# Fitting a small binder to an acidic, greasy helical face

How does a small helical protein hold a surface that is both greasy and strongly acidic? The target is a STAS/SEC14 domain-containing protein from Oceanicoccus. Its site is built from helices, where I58, L92, F95 and M98 offer oily surface while E59, E62, D87, D88, D101 and E102 surround it with negative charge. A binder has to fill the first and answer the second.

Target sequence: MAFKLEWSGKTVSCHWSGVVKGHDLVTANRLIHSDARFDDLRYMLFLMADIEQVDVTIEDVEKLAAMGIGAAKSNSSLRCATVSTDDDWYGLSSFYQMHMDEAAGPSWSLGLFKTREAAEEWLFDECFI

The starting design is a 63-residue minibinder that meets this site with its second and third helices.

Starting binder sequence: MSFILLLTEADLEAMSAKQLFRLHNEAIEITRKAQREGSSVVADEKQATKNIWKAYIKQKKAQ

Predicted structure:
């Protein structure tokens, strides 16, 4: 099993391990987007620091972006952080963001961080007001 | 017309994985600028950006 979901308040955390494939990312996002809690969700945290390998194509990312564009119609305020040390995630995340920005405008934010601590700091920063 | 639209398969194959990674990041920014400006070449620039990524993966596997 490549991932496990944990819902807490307005956050969903996705814990990844092993080889991450495009179909795993599609499945995880579909489960999140179809959950009754999705409309009130504010934060997504993808924890990928412990994975063995990223096996995701640019075509997989296009599919994920198409899904995200649809989901953003139900929830336009989501912030998404990925924790990874893999440079490939930087390029893939940038491509995803490019597609999301085009279709729906800048409704979702994506952040890439090397540590969970940095990711959580970024996710919850606006909460000080 | 942005320079990424002029790159051929042969041009990309001559580049190292490190060069292609940096080029992909640059291509993303070029394409995002074109999107903000409503440019007619956005679709072509998206395809060029994908081609650069595929070349990066190919060169990384060859090393």
């Amino acid at each position: 099993m490549a991932f496990k979901l944990e819902w807490s308040g307005k956050t969903v955390s996705c814990h990844w391990s092993g080889v991450v494939k495009g179909h795993d990312l599609v499945t995880a996002n579909r489960l999140i987007h179809s959950d009754a809690r999705f409309d009130d969700l504010r934060y997504m945290l993808f924890l990928m620091a412990d994975i063995e390998q990223v096996d995701v194509t640019i075509e997989d990312v296009e599919k994920l972006a198409a899904m995200g564009i649809g989901a953003a119609k139900s929830n336009s305020s989501l912030r998404c952080a990925t924790v990874s040390t893999d440079d490939d995630w930087y390029g893939l995340s940038s491509f995803y963001q490019m597609h999301m920005d085009e279709a729906a405008g800048p409704s979702w934010s994506l952040g890439l961080f090397k540590t969970r601590e940095a990711a959580e700091e970024w996710l919850f920063d606006e909460c000080f007001i | 017309m942005s320079f990424i639209l002029l790159l051929t398969e042969a041009d990309l194959e001559a580049m190292s994985a490190k060069q292609l990674f940096r080029l992909h990041n640059e291509a993303i920014e070029i394409t995002r600028k074109a999107q903000r400006e409503g440019s007619s070449v956005v679709a072509d620039e998206k395809q060029a950006t994908k081609n650069i990524w595929k070349a990066y993966i190919k060169q990384k596997k060859a090393q």

Helix 2 places I28 against S94, F95 and M98, with R32 paired to D101. Helix 3 places W53 against I58, D88, G91 and L92, with K46, K50, K54 and K60 facing acids. Every structure and every outcome below is computed, and nothing has been measured. Each design is compared with the parent, meaning the best design so far.

## F21->L

Problem: Is the F21->L variant a stronger binder than the parent, the starting design?

Solution: No, it is predicted to be a weaker binder, and the parent stays. Position 21 is on helix 2, where F21 rests against the target's D87. L21 still touches D87, so the contacts don't explain the loss. Leucine has no aromatic ring, which may matter here.

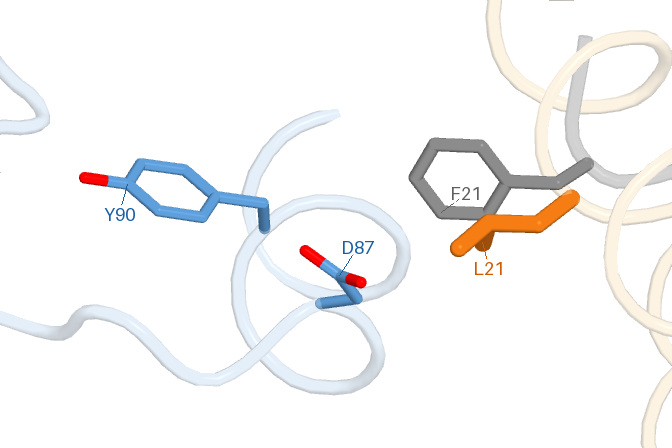
F21->L in close-up, with the old side chain gray, the new one orange and the target's D87 and Y90 blue. In every panel, a dashed line is a polar contact in that particular model; the discussion ignores those that don't recur across predictions.

## I28->L

Problem: True or false: with I28->L, the binder no longer binds the target as well as the parent.

Solution: True; binding is predicted to be far weaker, and the parent is kept. I28, on helix 2, packs against the target's S94, F95 and M98. For L28 the model gives no placement to trust. The two side chains are equally greasy and differ only in shape, so the likely inference is that this pocket is fussy about shape.

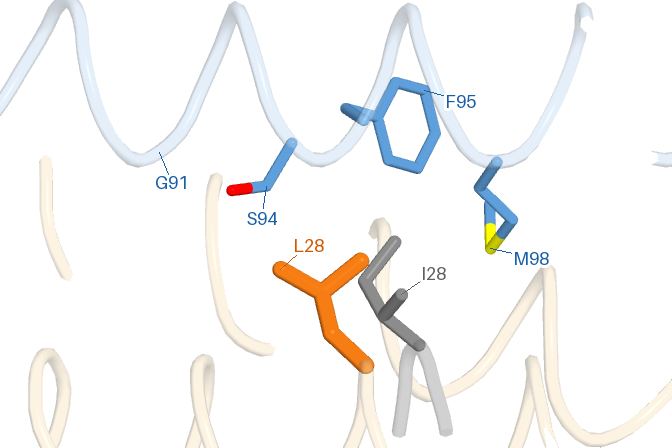
I28->L in close-up, with the target's G91, S94, F95 and M98.

## Q35->N + K50->R

Problem: Assess whether the Q35->N + K50->R variant is likely to gain or lose affinity for the target.

Solution: Likely to gain affinity, so this design becomes the parent. On helix 2, Q35 hydrogen-bonds to the backbone of the target's M98 and touches E102; N35 keeps E102 but bonds to the backbone of D101 instead. On helix 3, R50 keeps the salt bridge to E62 and the packing on I58 and F95. Two small contacts disappear elsewhere, N25 with Y90 and Y56 with D88. Both mutations preserve the character of the original residue, and this design cannot say which one helps.

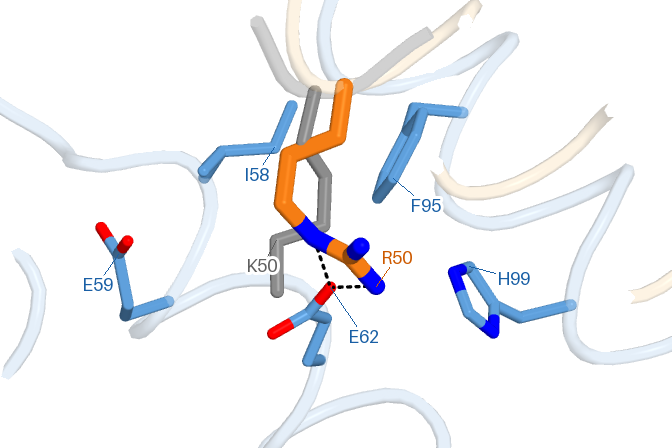
K50->R in close-up, with the target's I58, E59, E62, F95 and H99.

## T49->M + W53->Y

Problem: Classify the effect of T49->M + W53->Y on binding to the target as increased, decreased, or unchanged.

Solution: Decreased, by a large predicted margin; the parent remains. Both positions are on helix 3. In the parent, T49 lies on the target's F95 and M98, and W53 covers I58, D88, G91 and L92. Neither replacement gets a reliable pose. Tyrosine is smaller than tryptophan and methionine is bulkier than threonine, so a gap, a clash or both could be responsible.

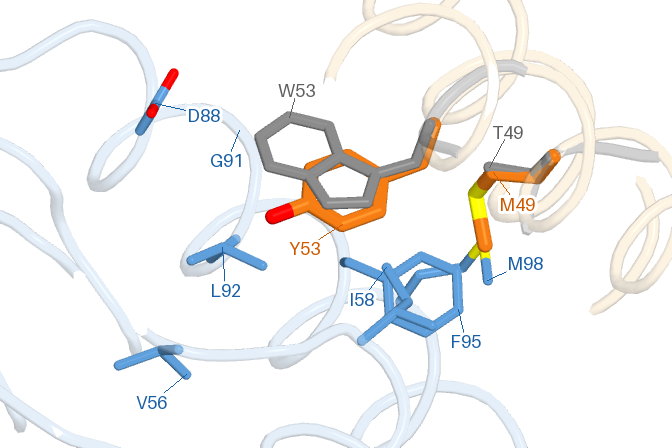
W53->Y and T49->M in close-up, the variant laid onto the earlier design's pose, with the target's V56, I58, D88, G91, L92, F95 and M98.

## F21->N + H24->V

Problem: Quick question: does F21->N + H24->V make the binder bind the target better?

Solution: No, it is predicted to bind much worse, and the parent holds its place. These helix 2 neighbors touch one patch of the target: F21 packs on D87 and Y90, H24 on G91. The variant has no dependable pose. N21 gives up an aromatic surface and V24 gives up a polar ring, and either loss could contribute.

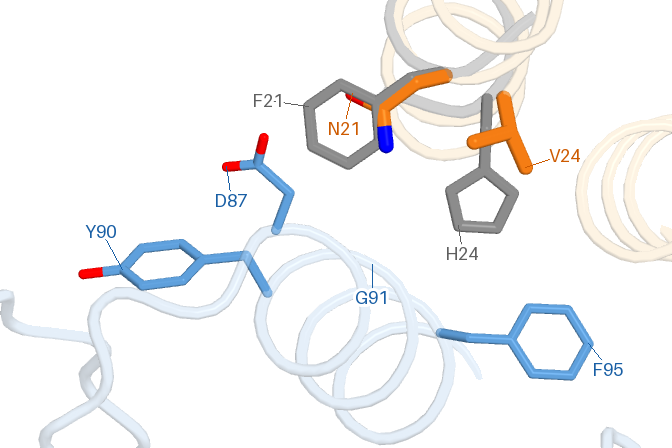
F21->N and H24->V in close-up, with the target's D87, Y90, G91 and F95.

## K46->R

Problem: Is the K46->R variant a stronger binder than the parent?

Solution: No, it is expected to bind about as well, so the parent is unchanged. K46, on helix 3, forms a salt bridge with the target's E102 and packs on E102 and M98. R46 keeps all of that and adds a touch on H99. The positive charge is the shared feature, and it is probably what counts.

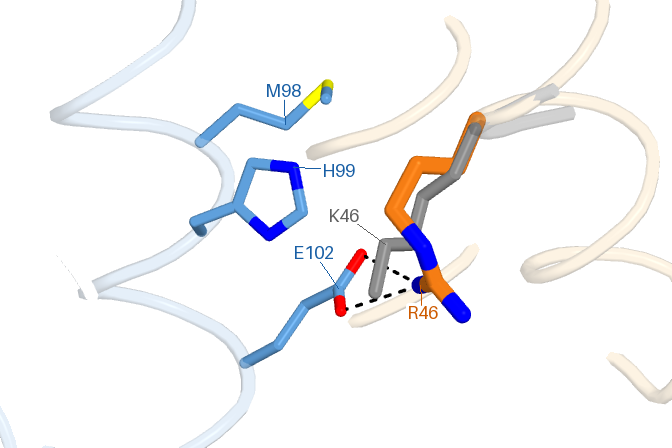
K46->R in close-up, with the target's M98, H99 and E102.

## K46->L + Y56->F

Problem: True or false: with K46->L + Y56->F, the binder no longer binds the target as well as the parent.

Solution: True; the predicted loss is large, and the parent stays. Both residues are on helix 3. K46 pairs with the target's E102, and Y56 hydrogen-bonds to D88. Leucine has no charge and phenylalanine no hydroxyl, so each mutation removes a polar partner from an acid. No confident pose emerges, and the two effects can't be separated.

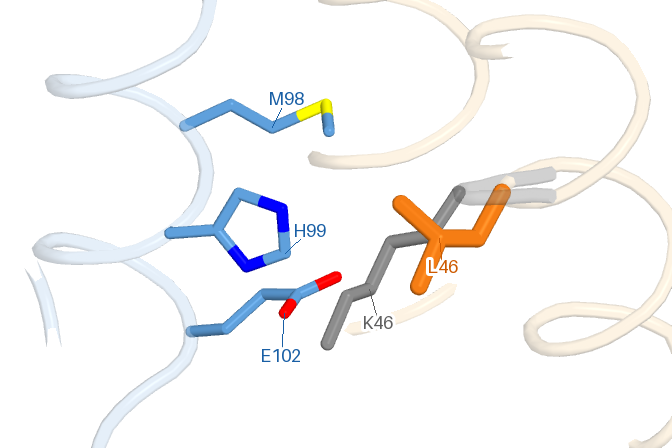
K46->L in close-up, with the target's M98, H99 and E102.

## R32->H + K46->L

Problem: Assess whether the R32->H + K46->L variant is likely to gain or lose affinity for the target.

Solution: Likely to lose affinity, and heavily, so the parent is retained. R32, on helix 2, forms a salt bridge with the target's D101 and a hydrogen bond with Q97, while also packing on Q97 and M98. K46, on helix 3, answers E102. Histidine is mostly uncharged near neutral pH and leucine always is, so two acids probably lose their partners. The model can't settle a pose.

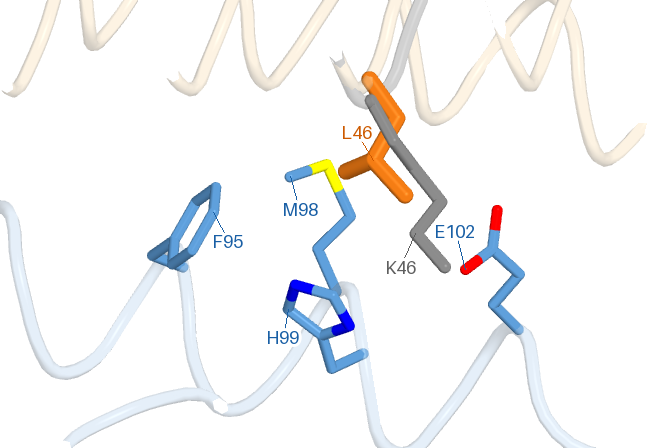
K46->L in close-up, with the target's F95, M98, H99 and E102.

## H24->Y

Problem: Classify the effect of H24->Y on binding to the target as increased, decreased, or unchanged.

Solution: Increased, according to the prediction, and this design becomes the parent. On helix 2, H24 only packs on the target's G91. Y24 keeps that packing and adds a hydrogen bond to the backbone of G91, while Y56 regains its packing on D88. A larger aromatic ring with a hydroxyl plausibly suits a spot that offers both surface and a polar backbone.

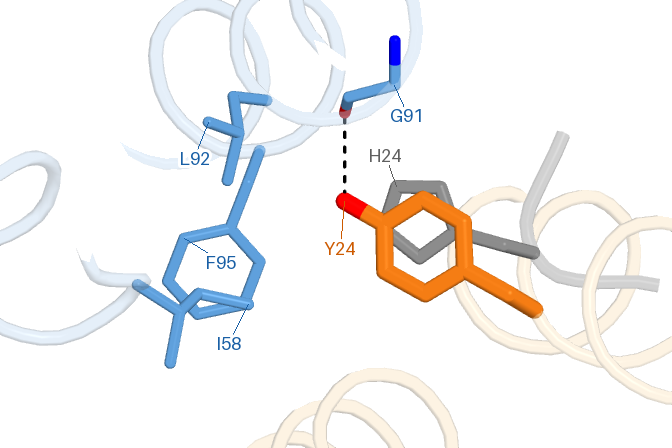
H24->Y in close-up, with the target's I58, G91, L92 and F95.

## I28->W

Problem: Quick question: does I28->W make the binder bind the target better?

Solution: No, it is predicted to bind far worse, and the parent remains. I28 still sits on the target's S94, F95 and M98, and W28 finds no trustworthy place there. Tryptophan is much larger than isoleucine, so crowding is the likely reason.

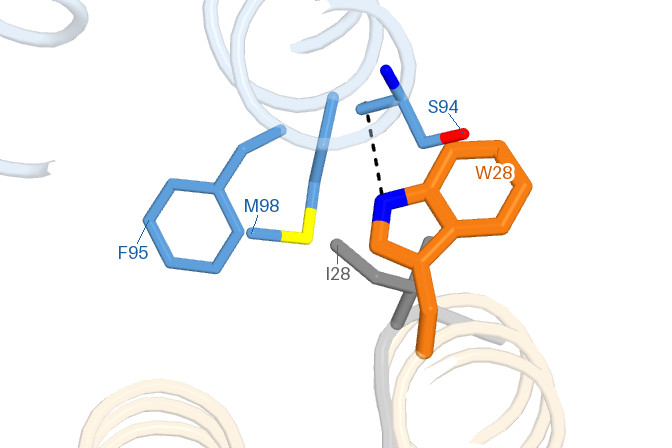
I28->W in close-up, with the target's S94, F95 and M98.

## I28->F + K54->R

Problem: Is the I28->F + K54->R variant a stronger binder than the parent?

Solution: No, it is a much weaker binder by prediction, and the parent is kept. I28 packs on the target's S94, F95 and M98, and K54, on helix 3, forms a salt bridge with E59. The variant has no reliable pose. Arginine keeps the positive charge, so the bulkier F28 is the likelier culprit, though the pair doesn't prove it.

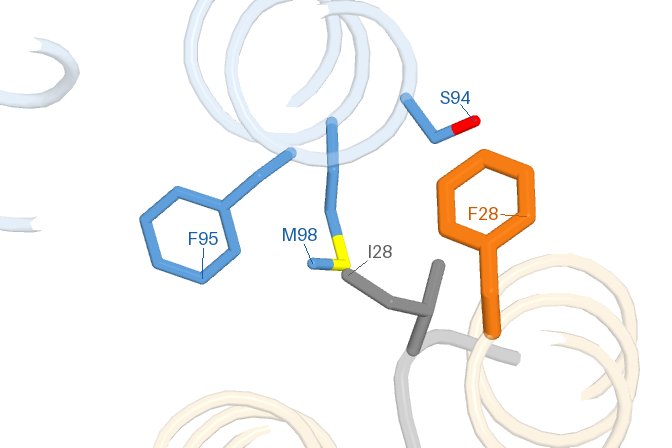
I28->F in close-up, with the target's S94, F95 and M98.

## Y24->M + I57->E

Problem: True or false: with Y24->M + I57->E, the binder no longer binds the target as well as the parent.

Solution: True; binding is predicted to fall sharply, and the parent stays. Y24 hydrogen-bonds to the backbone of the target's G91 and packs on it, whereas I57, on helix 3, only grazes D88. Methionine can't replace the hydroxyl, and E57 brings a negative charge near an acid. Either could hurt, and the pose is too uncertain to decide.

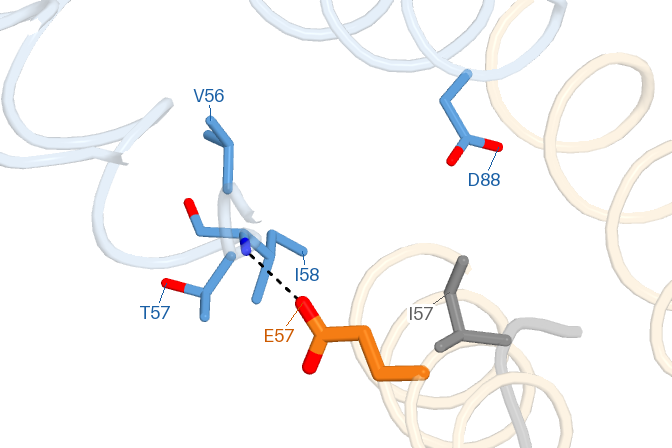
I57->E in close-up, with the target's V56, T57, I58 and D88.

## R50->I + I57->K

Problem: Assess whether the R50->I + I57->K variant is likely to gain or lose affinity for the target.

Solution: Likely neither; affinity probably holds, and the parent is unchanged. On helix 3, I50 keeps the packing on the target's I58 and F95 but loses the salt bridge to E62. K57 forms a new one with D88, while Y56 loses its packing on that same residue. One charge pair gone and one gained may roughly cancel.

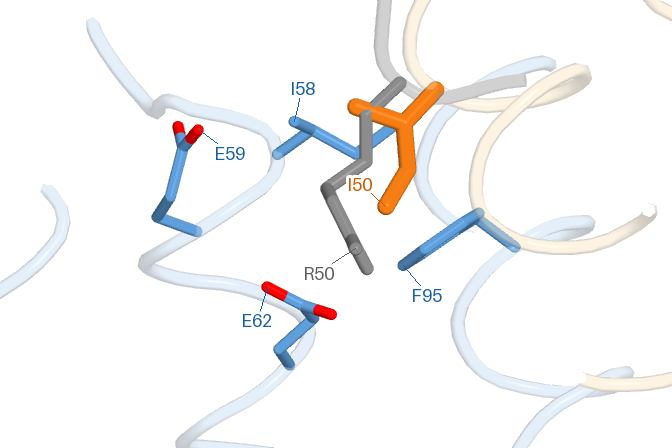
R50->I in close-up, with the target's I58, E59, E62 and F95.

## F21->M + K60->R

Problem: Classify the effect of F21->M + K60->R on binding to the target as increased, decreased, or unchanged.

Solution: Unchanged, as far as the prediction can tell, so the parent stays. In this parent F21 makes only slight contact with the target's D87 and G91, and M21 keeps a slight contact with D87. On helix 3, R60 preserves the salt bridge that K60 makes with D88. Little is lost at either end, which fits the result.

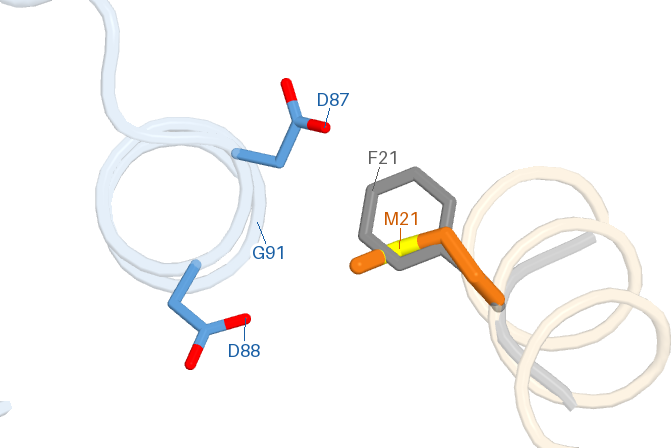
F21->M in close-up, with the target's D87, D88 and G91.

## Y24->L

Problem: Quick question: does Y24->L make the binder bind the target better?

Solution: No, it is predicted to bind far worse, and the parent holds. Y24 packs on the target's G91 and hydrogen-bonds to its backbone. L24 is greasy but has neither ring nor hydroxyl, and no confident pose results. With no other mutation present, the loss belongs to this position, and the missing polar group is a reasonable suspect.

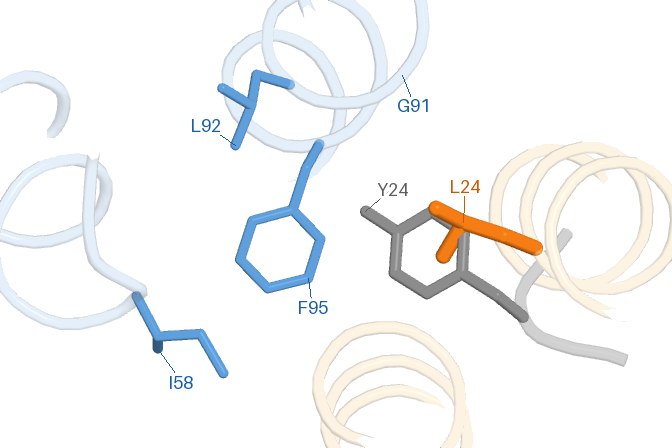
Y24->L in close-up, with the target's I58, G91, L92 and F95.

## N35->I

Problem: Is the N35->I variant a stronger binder than the parent?

Solution: Yes, stronger by prediction, and it becomes the parent. N35, on helix 2, packs only on the target's E102. I35 keeps that contact and adds M98, although I28 gives up its own contact with M98. Greasy isoleucine beside greasy methionine is a sensible match and probably accounts for the gain.

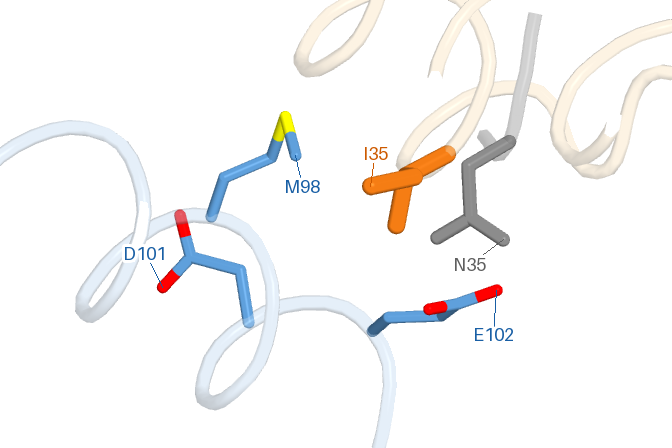
N35->I in close-up, with the target's M98, D101 and E102.

## R50->K

Problem: True or false: with R50->K, the binder no longer binds the target as well as the parent.

Solution: False; it is predicted to bind just as well, and the parent is left as it is. Arginine and lysine here make the same contacts: packing on the target's I58, E62 and F95, and a salt bridge with E62. Both are long and positively charged, which seems to be enough.

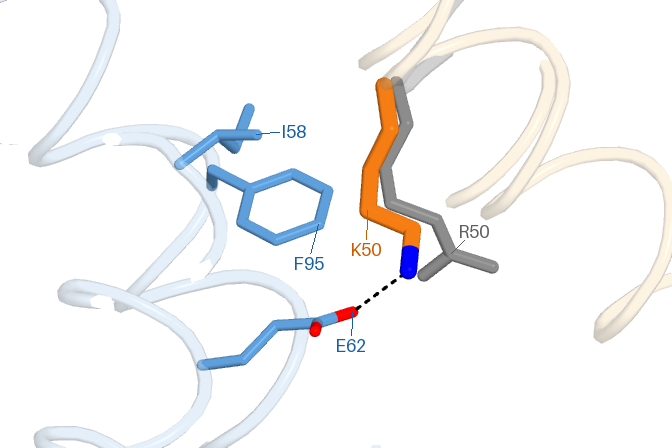
R50->K in close-up, with the target's I58, E62 and F95.

## R32->Y + I35->K

Problem: Assess whether the R32->Y + I35->K variant is likely to gain or lose affinity for the target.

Solution: Likely to lose affinity, by a wide margin, so the parent stands. Both positions are on helix 2. Y32 hydrogen-bonds to D101 and to the backbone of Q97 on the target, but the salt bridge to D101 is gone. K35 keeps E102 and drops M98, which I28 touches again. The lost charge pair and lost greasy contact may outweigh the new hydrogen bonds, though their shares are unknown.

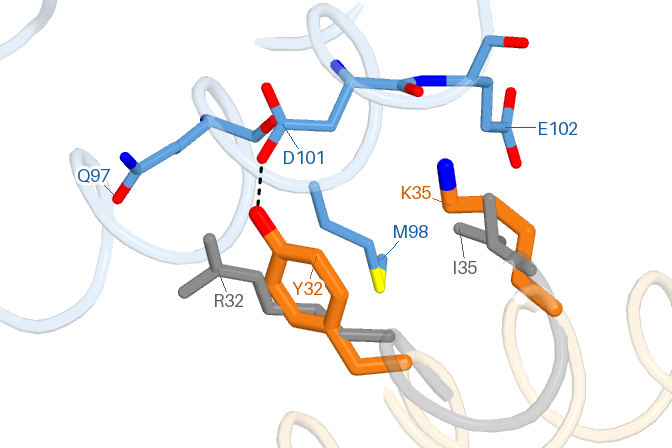
R32->Y and I35->K in close-up, with the target's Q97, M98, D101 and E102.

## The final design

The best design is the parent left standing after N35->I. It differs from the start by H24->Y, Q35->I and K50->R, and is predicted to bind far better than the start, with a confident interface.

Final binder sequence: MSFILLLTEADLEAMSAKQLFRLYNEAIEITRKAIREGSSVVADEKQATRNIWKAYIKQKKAQ

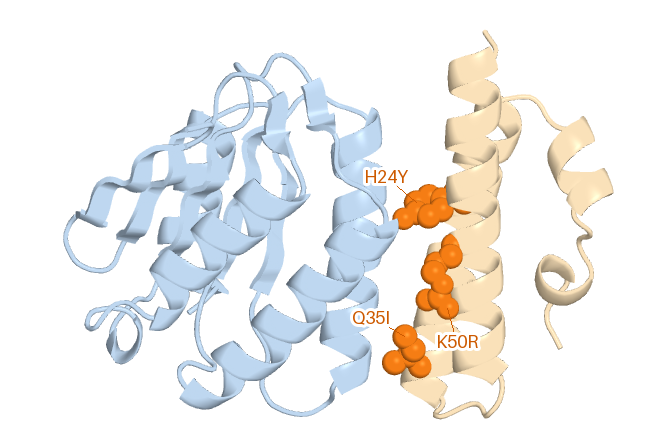
The whole final complex, with the target pale blue, the binder pale orange and the side chains that differ from the start shown as orange spheres.

## What this target wants from a binder

The predictions favor isoleucine at 28, against S94, F95 and M98; leucine and tryptophan each fail there alone, and phenylalanine fails in company. They favor tyrosine at 24, which combines an aromatic ring with a hydrogen bond to the backbone of G91, and they warn against a purely greasy leucine. At 35, isoleucine beside M98 looks best.

Around this core, the acids call for positive charge. Lysine and arginine look interchangeable at 46, facing E102, and at 50, facing E62. Losing the charge at 46 coincides with large losses, but always alongside another mutation. At 50, isoleucine is tolerated when a lysine at 57 reaches D88. Keeping R32 opposite D101 is also favored, though its replacements were only modelled in pairs.

W53 and T49 are best left alone, with the caution that they changed together. Position 21 is milder: leucine costs something, while methionine passes alongside K60->R. In short, the predictions favor a snug greasy center, a tyrosine at G91 and a positive rim, and they advise against resizing I28 or stripping charge from the edge.